Side-chain replacements in a minibinder against a RelE/StbE family toxin

The target was a bacterial type II toxin-antitoxin system mRNA interferase toxin of the RelE/StbE family.

Target sequence: MVLYKTPSFIRAAKQLIKKNPYISNDFKNTLEKLAEDPFDAQLKTHKLKGRLFGSYACSVNYEIRIIFQLIKDDDKREKIILFEGIGTHDNVY

Starting binder sequence: PFEFYIDIVDSLKSADEKIAFNKFLAAKLIEFAGGRIPASVKRITDANGRKRLALSAGGEHFGFKNAREAVEFQVELLKEIDAANQ

Predicted complex (target, then binder):
């Protein structure tokens, strides 16, 4: 899968890692797993409802979630992960 | 974004070789600014049916709501490059 980043995701990730440098390995490992299989059991990926309908969330660790969409690019028959947000459970839901 | 990559690398200390990542980032910014590796732009439809601009440059991929967000992102990147050269 190909990983696409939004400006809002980039800004949130920078702030989060700056405040919480200890999550850097978990963040990197989570991105690698998402690229291989976004439904890997360790990611605990689930669909979102309400205002986040159309998006998924996965776990970086007990506190941190990544919000993303799965997009099929029919033009190149490419499977895309579009990162929309990252943060603590309370901040992203 | 130049600052984004630097901050990520510093935060991912155990997975990061600072010198190698700084060289990689500098090469990407030179390629982007100098036009040596062409950026490609396409439209994609997100899961809610909204059109997004997808930018690919130097092996990196970005999704923007619209052209304004893409331009704002480029301005931020250029400011970061200018600051890094001081």
């Amino acid at each position: 899968m190909v990983l696409y980043k939004t400006p809002s995701f980039i800004r949130a990730a920078k702030q989060l890692i700056k405040k919480n440098p200890y999550i850097s390995n978990d963040f990197k490992n989570t991105l690698e797993k998402l690229a291989e299989d976004p439904f890997d059991a360790q990611l605990k990926t689930h669909k979102l409802k309400g205002r986040l309908f159309g998006s998924y969330a996965c776990s970086v660790n007990y506190e941190i979630r990544i919000i993303f969409q799965l997009i099929k690019d029919d033009d190149k028959r490419e499977k895309i992960i579009l990162f929309e947000g990252i943060g603590t459970h309370d901040n992203v839901y | 974004p130049f600052e984004f990559y630097i901050d990520i690398v510093d935060s991912l200390k155990s997975a990061d070789e600072k010198i190698a990542f700084n060289k990689f980032l500098a090469a990407k910014l030179i390629e982007f600014a100098g036009g040596r590796i062409p950026a490609s732009v396409k439209r994609i439809t997100d899961a809610n049916g909204r059109k997004r601009l997808a930018l690919s440059a130097g092996g990196e991929h970005f999704g923007f709501k619209n052209a304004r967000e893409a331009v704002e992102f480029q301005v931020e990147l250029l400011k970061e490059i200018d600051a890094a050269n001081q």

Every structure here is a computed model of the binder with its target, and every outcome is a prediction rather than a measurement.

Variant 1. One would expect A47→M, compared with the starting design, to bind the target far more tightly. In a binder loop, A47 had rested against target G54 and Q69 and formed a backbone hydrogen bond to Q69. Methionine kept that bond and lay against target Q69 and L70, whose greasy side chain may have suited it. The binder also moved: its K42 gained a hydrogen bond to target Y4, while its D46 lost its packing against target Q69 and its N48 lost hydrogen bonds to target F53 and Q69. This variant became the reference, the best design so far.

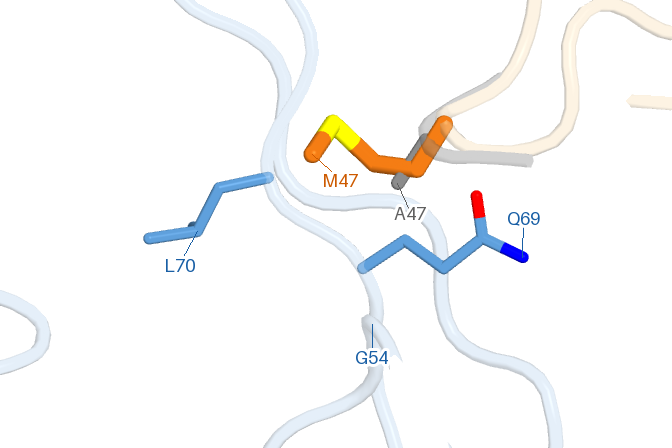
A47→M near target G54, Q69 and L70, with the old side chain in gray, the new one in orange and target residues in blue. The close-ups each come from a single predicted structure, whose polar contacts are dashed; some don't hold up in repeat predictions, and the text doesn't count them.

Variant 2. With G63→A, the binder was predicted to hold the target much less firmly. G63, in the binder's third strand, paired backbone to backbone with target K5. Alanine preserved this and added a contact with target Y4. Binder E76 and E80 gained salt bridges to target R11 and K14, but binder K42 lost its bond to target Y4 and binder R52 left target L82. Those losses may have outweighed the gains. The reference stayed.

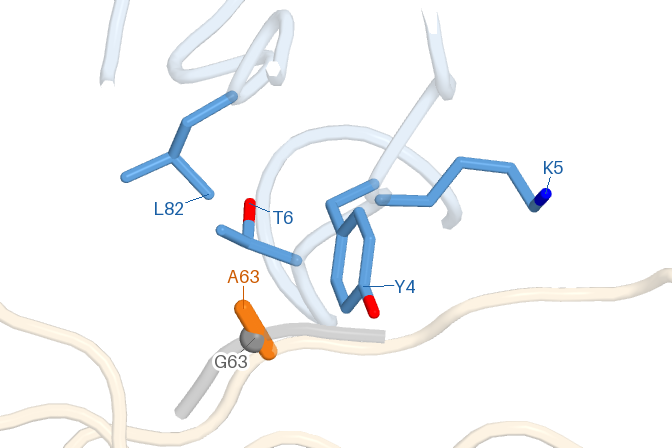
G63→A near target Y4, K5, T6 and L82.

Variant 3. Per the model, I44→F, D46→I and G63→Y together probably impaired recognition of the target severely. In the binder's first strand, I44 had only grazed target Y4, I71 and I80, and D46 had grazed target Q69 and I71. The variant could not be placed reliably. A tyrosine ring might have crowded the strand pairing with target K5, but no single replacement could be blamed, and none was kept.

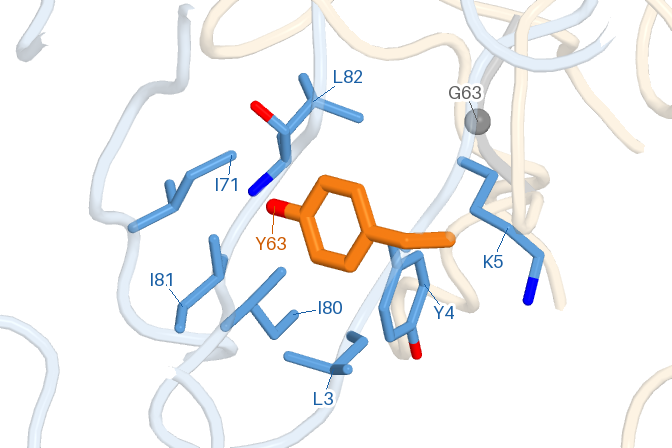
G63→Y, overlaid on the reference pose, near target L3, Y4, K5, I71, I80, I81 and L82.

Variant 4. One would expect the F62→D variant to bind far more weakly than the reference. F62, in the binder's third strand, had lain against target K5 and I10, and without it the model found no dependable binding position. A short, charged aspartate is a poor partner for isoleucine, and any attraction to the lysine apparently did not make up for the missing ring. F62 was retained.

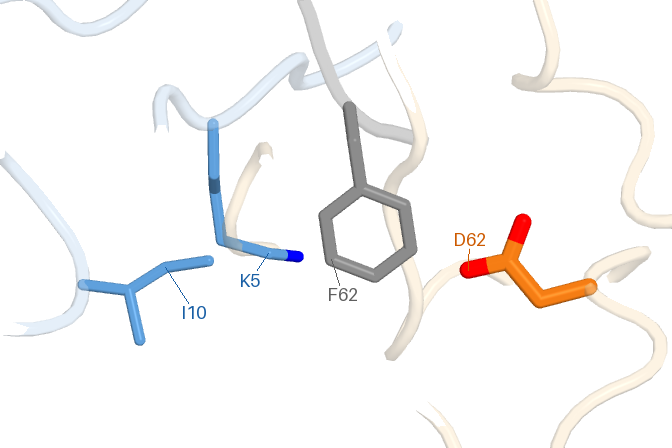
F62→D, overlaid on the reference pose, near target K5 and I10.

Variant 5. With D46→G, A54→W and E60→Y, the binder's predicted hold on the target was much weaker. Besides the marginal contacts of binder D46, these replacements affected A54, which sat against target Y4 from the binder's second strand, and E60, which formed a salt bridge with target K5 from the third. No reliable complex emerged. Crowding by tryptophan, the lost charge or a strand loosened by glycine could each have contributed. All were discarded.

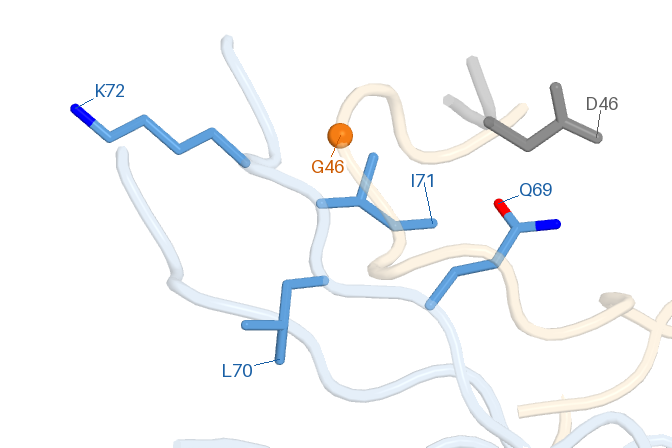
D46→G, overlaid on the reference pose, near target Q69, L70, I71 and K72.

Variant 6. Per the model, A54→V, E60→Q and H61→W probably did great harm to recognition. Binder H61 had touched target V2 and Y4 while pairing its backbone with target K5. The variant's placement was uncertain. It enlarged the side chains at binder positions 54 and 61, both beside target Y4, and removed the charge facing target K5, so crowding and a lost salt bridge were both plausible causes. The reference was unchanged.

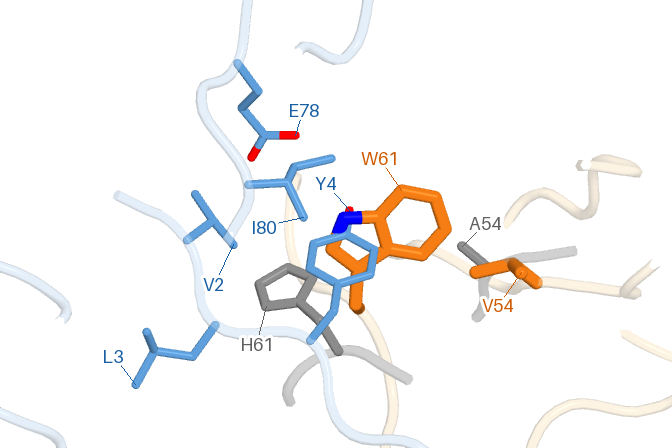
H61→W and A54→V, overlaid on the reference pose, near target V2, L3, Y4, E78 and I80.

Variant 7. One would expect E60→N to make binding far weaker. Asparagine, shorter than glutamate and neutral, gave up the salt bridge with target K5 and found no lasting partner. The binder shifted, losing the bond from its K42 to target Y4 and the packing of its M47 against target Q69. This lone replacement suggested that the charge pair helped to position the binder, and E60 stayed.

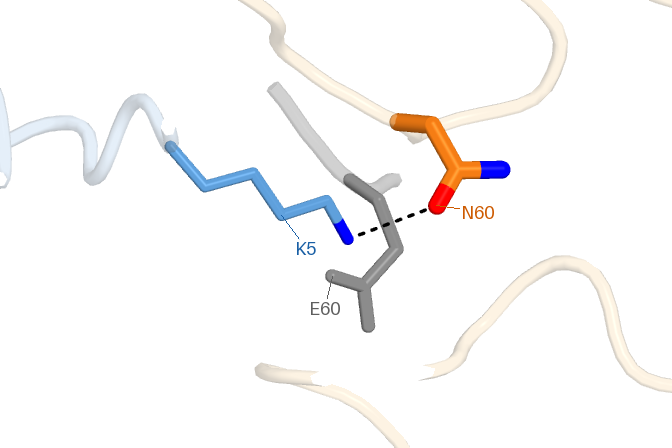
E60→N near target K5.

Variant 8. With D46→K, the modelled binder held the target much less firmly and had no trustworthy placement. Since D46 had only brushed target Q69 and I71, its contacts did not explain so large an effect. Reversing the charge may have disturbed the binder's own strand and adjoining loop. The replacement was dropped.

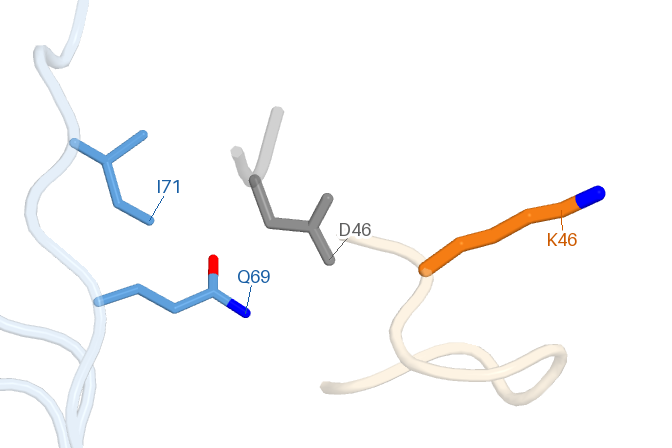
D46→K, overlaid on the reference pose, near target Q69 and I71.

Variant 9. Per the model, F62→H, F64→R and E69→N probably impaired recognition greatly. F64, in the binder's third strand, and E69, in its third helix, had both leaned on target P7, while binder F62 covered target K5 and I10. No convincing complex was found. More polar side chains presumably suited the nonpolar proline and isoleucine poorly, though the individual effects could not be separated. None was carried forward.

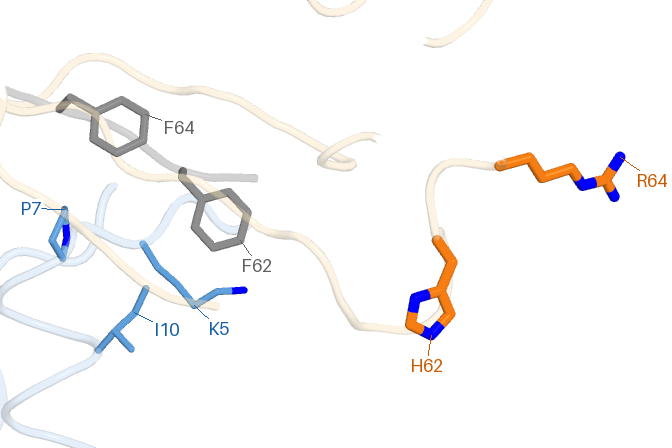
F62→H and F64→R, overlaid on the reference pose, near target K5, P7 and I10.

Variant 10. One would expect the variant with P38→S, G63→A and V71→A to bind more tightly than the reference. Binder positions 38, in the first strand, and 71, in the third helix, had no persistent target contact before or after. A63 kept the backbone pairing with target K5, this time without pressing on target Y4, which instead gained a contact with binder I44. Because G63→A alone had fared badly, its companions may have adjusted the fold to accommodate it. This variant became the reference, with all three replacements.

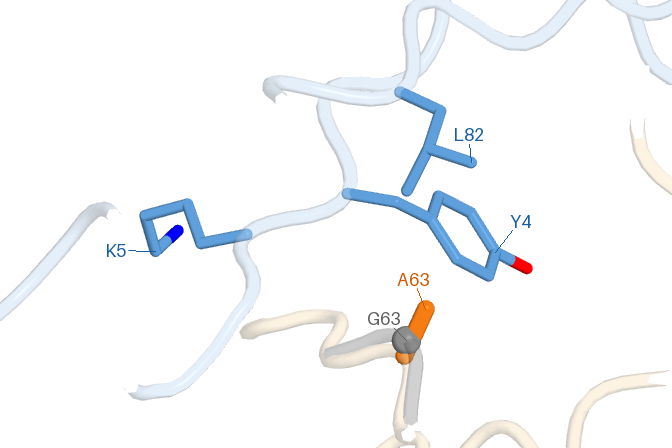
G63→A near target Y4, K5 and L82.

Variant 11. With E69→V, the binder's computed hold on the target was far weaker, and its position became uncertain. Binder E69 had lain against target P7. Valine is more hydrophobic, but it is also shorter and less favorable in a helix, so it may have failed to reach the proline or unsettled the binder's third helix. E69 was kept.

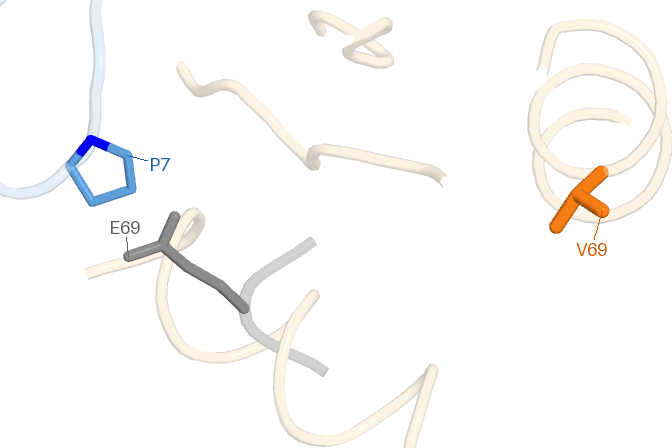
E69→V, overlaid on the reference pose, near target P7.

Variant 12. Per the model, F62→S probably damaged recognition severely. The contacts of binder F62 with target K5 and I10 gave way to a complex that could not be modelled with confidence. Serine is uncharged, so this result, alongside that for aspartate, pointed to the loss of the large nonpolar ring as the shared problem. The reference stood.

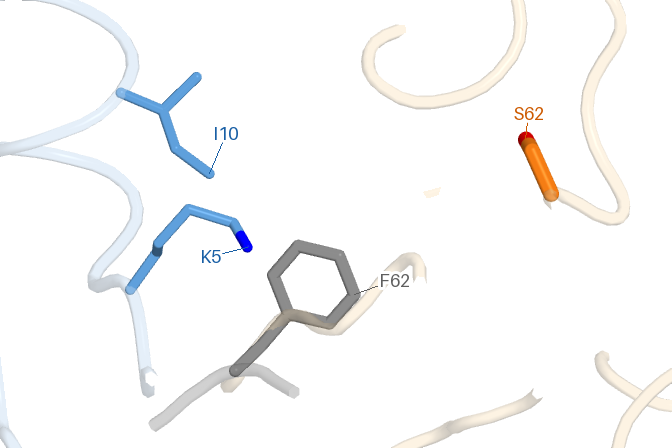
F62→S, overlaid on the reference pose, near target K5 and I10.

Variant 13. One would expect M47→A, which restored the starting residue, to bind more tightly than the reference. Alanine gave up the contact with target L70 but kept both the packing and the backbone bond to target Q69. Binder N48 regained its hydrogen bond to the backbone of target F53, perhaps because the loop could settle closer. Methionine's earlier advantage thus seemed to depend on the rest of the binder. This variant became the reference.

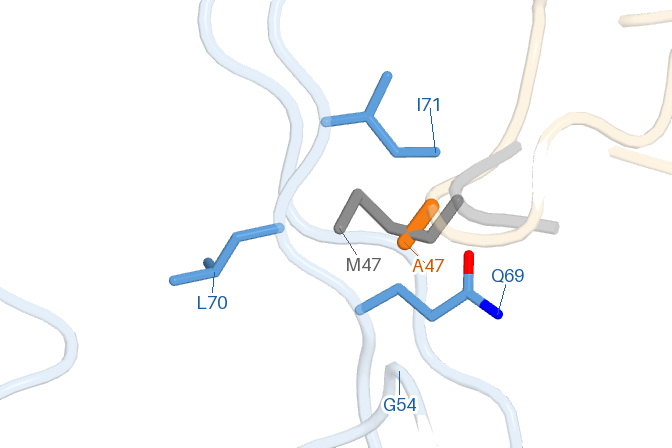
M47→A near target G54, Q69, L70 and I71.

Variant 14. With F64→L, the binder was predicted to hold the target much less firmly. Binder F64 had rested on target P7, and the leucine variant had no reliable binding position. Aromatic faces stack well against proline rings, so hydrophobicity alone was probably not enough here. F64 remained.

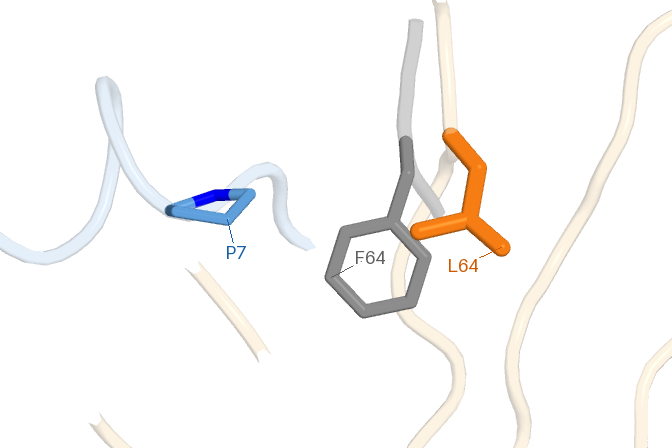
F64→L, overlaid on the reference pose, near target P7.

Variant 15. Per the model, I19→F, A33→S and A71→T probably left recognition of the target intact, with about the same outcome as the reference. Positions 19 and 33 lay in the binder's second helix and position 71 in its third. None engaged the target consistently before or after, which fitted the neutral result. The replacements were not adopted.

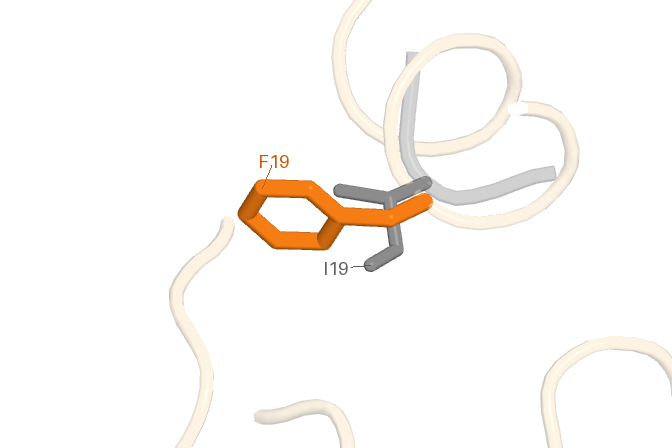
I19→F, with no target residue close enough to be drawn.

Variant 16. One would expect F62→S, now made in the reference carrying A47, to bind far more weakly. Once again the binder could not be placed dependably without the ring that met target K5 and I10. The restored loop contact evidently could not compensate, and F62 stayed.

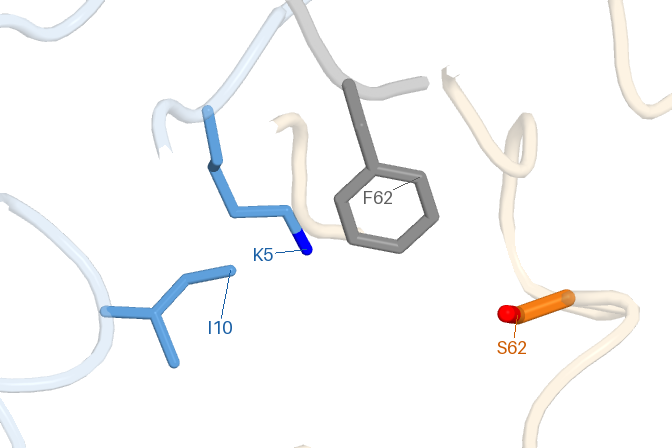
F62→S, overlaid on the reference pose, near target K5 and I10.

Variant 17. With A47→L, the binder's predicted grip was much weaker. Leucine kept alanine's contacts with target Q69 and added one with target G54, but binder N48 lost its bond to the backbone of target F53. Bulk may have displaced the loop. That bond had also been lost in variant 1, which improved, so its loss was at most a partial explanation. A47 was retained.

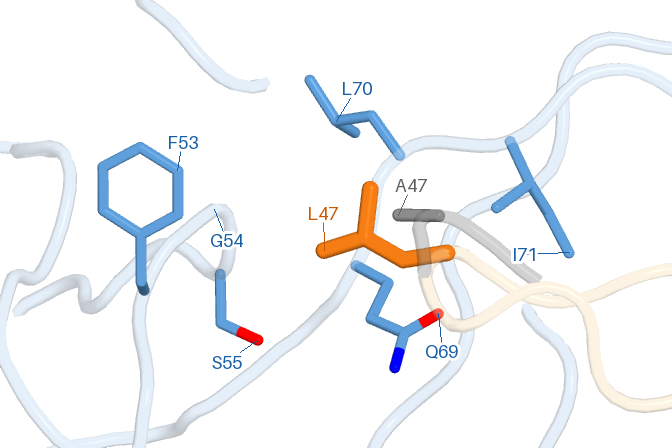
A47→L near target F53, G54, S55, Q69, L70 and I71.

Variant 18. Per the model, E69→K probably impaired recognition severely, leaving no credible complex. Lysine is long and suits helices, so reach and helix preference could not explain both this result and the one for valine. Both removed a negative charge, which may have mattered within the binder or near the target's basic residues. The contact of binder E69 with target P7 did not settle the question. The reference was kept.

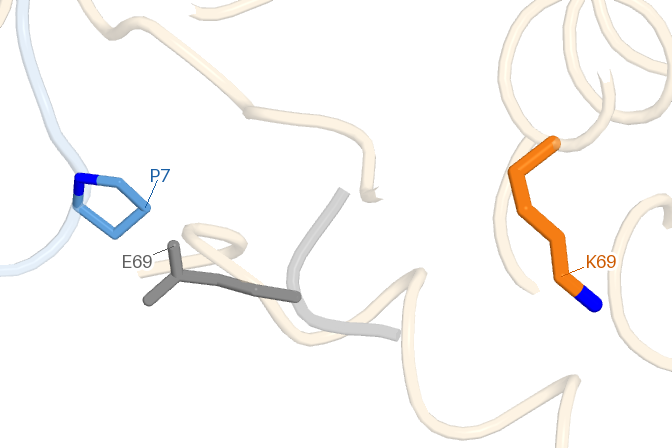
E69→K, overlaid on the reference pose, near target P7.

Variant 19. One would expect the variant with A47→S, A54→G and F64→Y to bind far more weakly than the reference. The binder moved, and these positions lost their respective contacts with target Q69, Y4 and P7 without finding stable alternatives. Binder F73 also came away from target I10. Each replacement added a hydroxyl or removed a methyl at the interface, but their shares in the loss were unknown. None was kept.

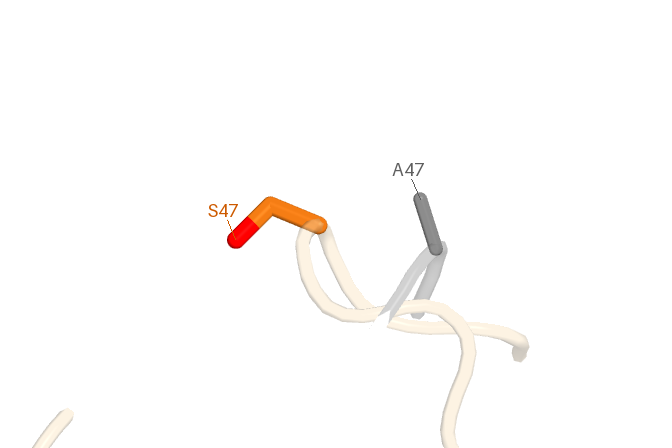
A47→S, with the reference binder overlaid on the variant's pose and no target residue close enough to be drawn.

The best design overall was variant 13, which differed from the start by P38→S, G63→A and V71→A. It had a confidently modelled interface and was predicted to bind far better than the starting design.

Final binder sequence: PFEFYIDIVDSLKSADEKIAFNKFLAAKLIEFAGGRISASVKRITDANGRKRLALSAGGEHFAFKNAREAAEFQVELLKEIDAANQ

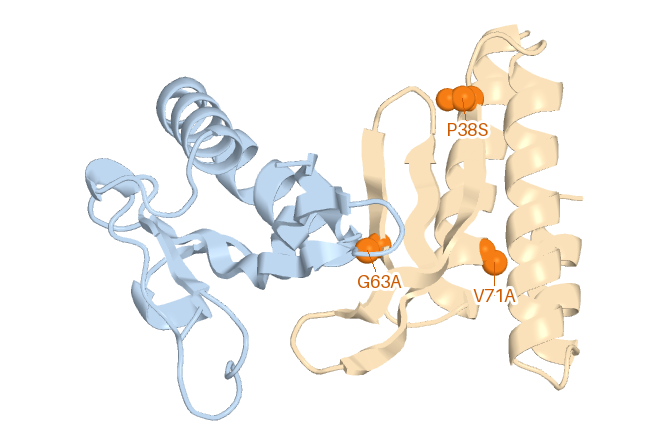
The final complex, with the target in pale blue, the binder in pale orange and the side chains that differ from the start as orange spheres.

For this target, the predictions favored a binder strand paired with the backbone of target K5 through positions 61 and 63, with a small residue at 63. Around that strand they favored an acidic E60 facing target K5, phenylalanine at 62 against target K5 and I10, and phenylalanine at 64 against target P7, alongside glutamate at 69. Binder F73 also covered target P7 and I10, and binder I44, A54 and H61 met target Y4, though none of these was replaced alone. The same caution applied to the salt bridges from binder K42 to target D73 and E78 and from binder R52 to target E84.

In the final setting, the predictions favored alanine at binder position 47, bonded through its backbone to target Q69, with binder N48 reaching the backbone of target F53. They argued against leucine at 47, lysine at 46, small polar residues at 62, leucine at 64 and loss of the acid at 60 or 69. At positions 47 and 63, the preferred side chain depended on the rest of the binder, including residues that made no lasting contact with the target.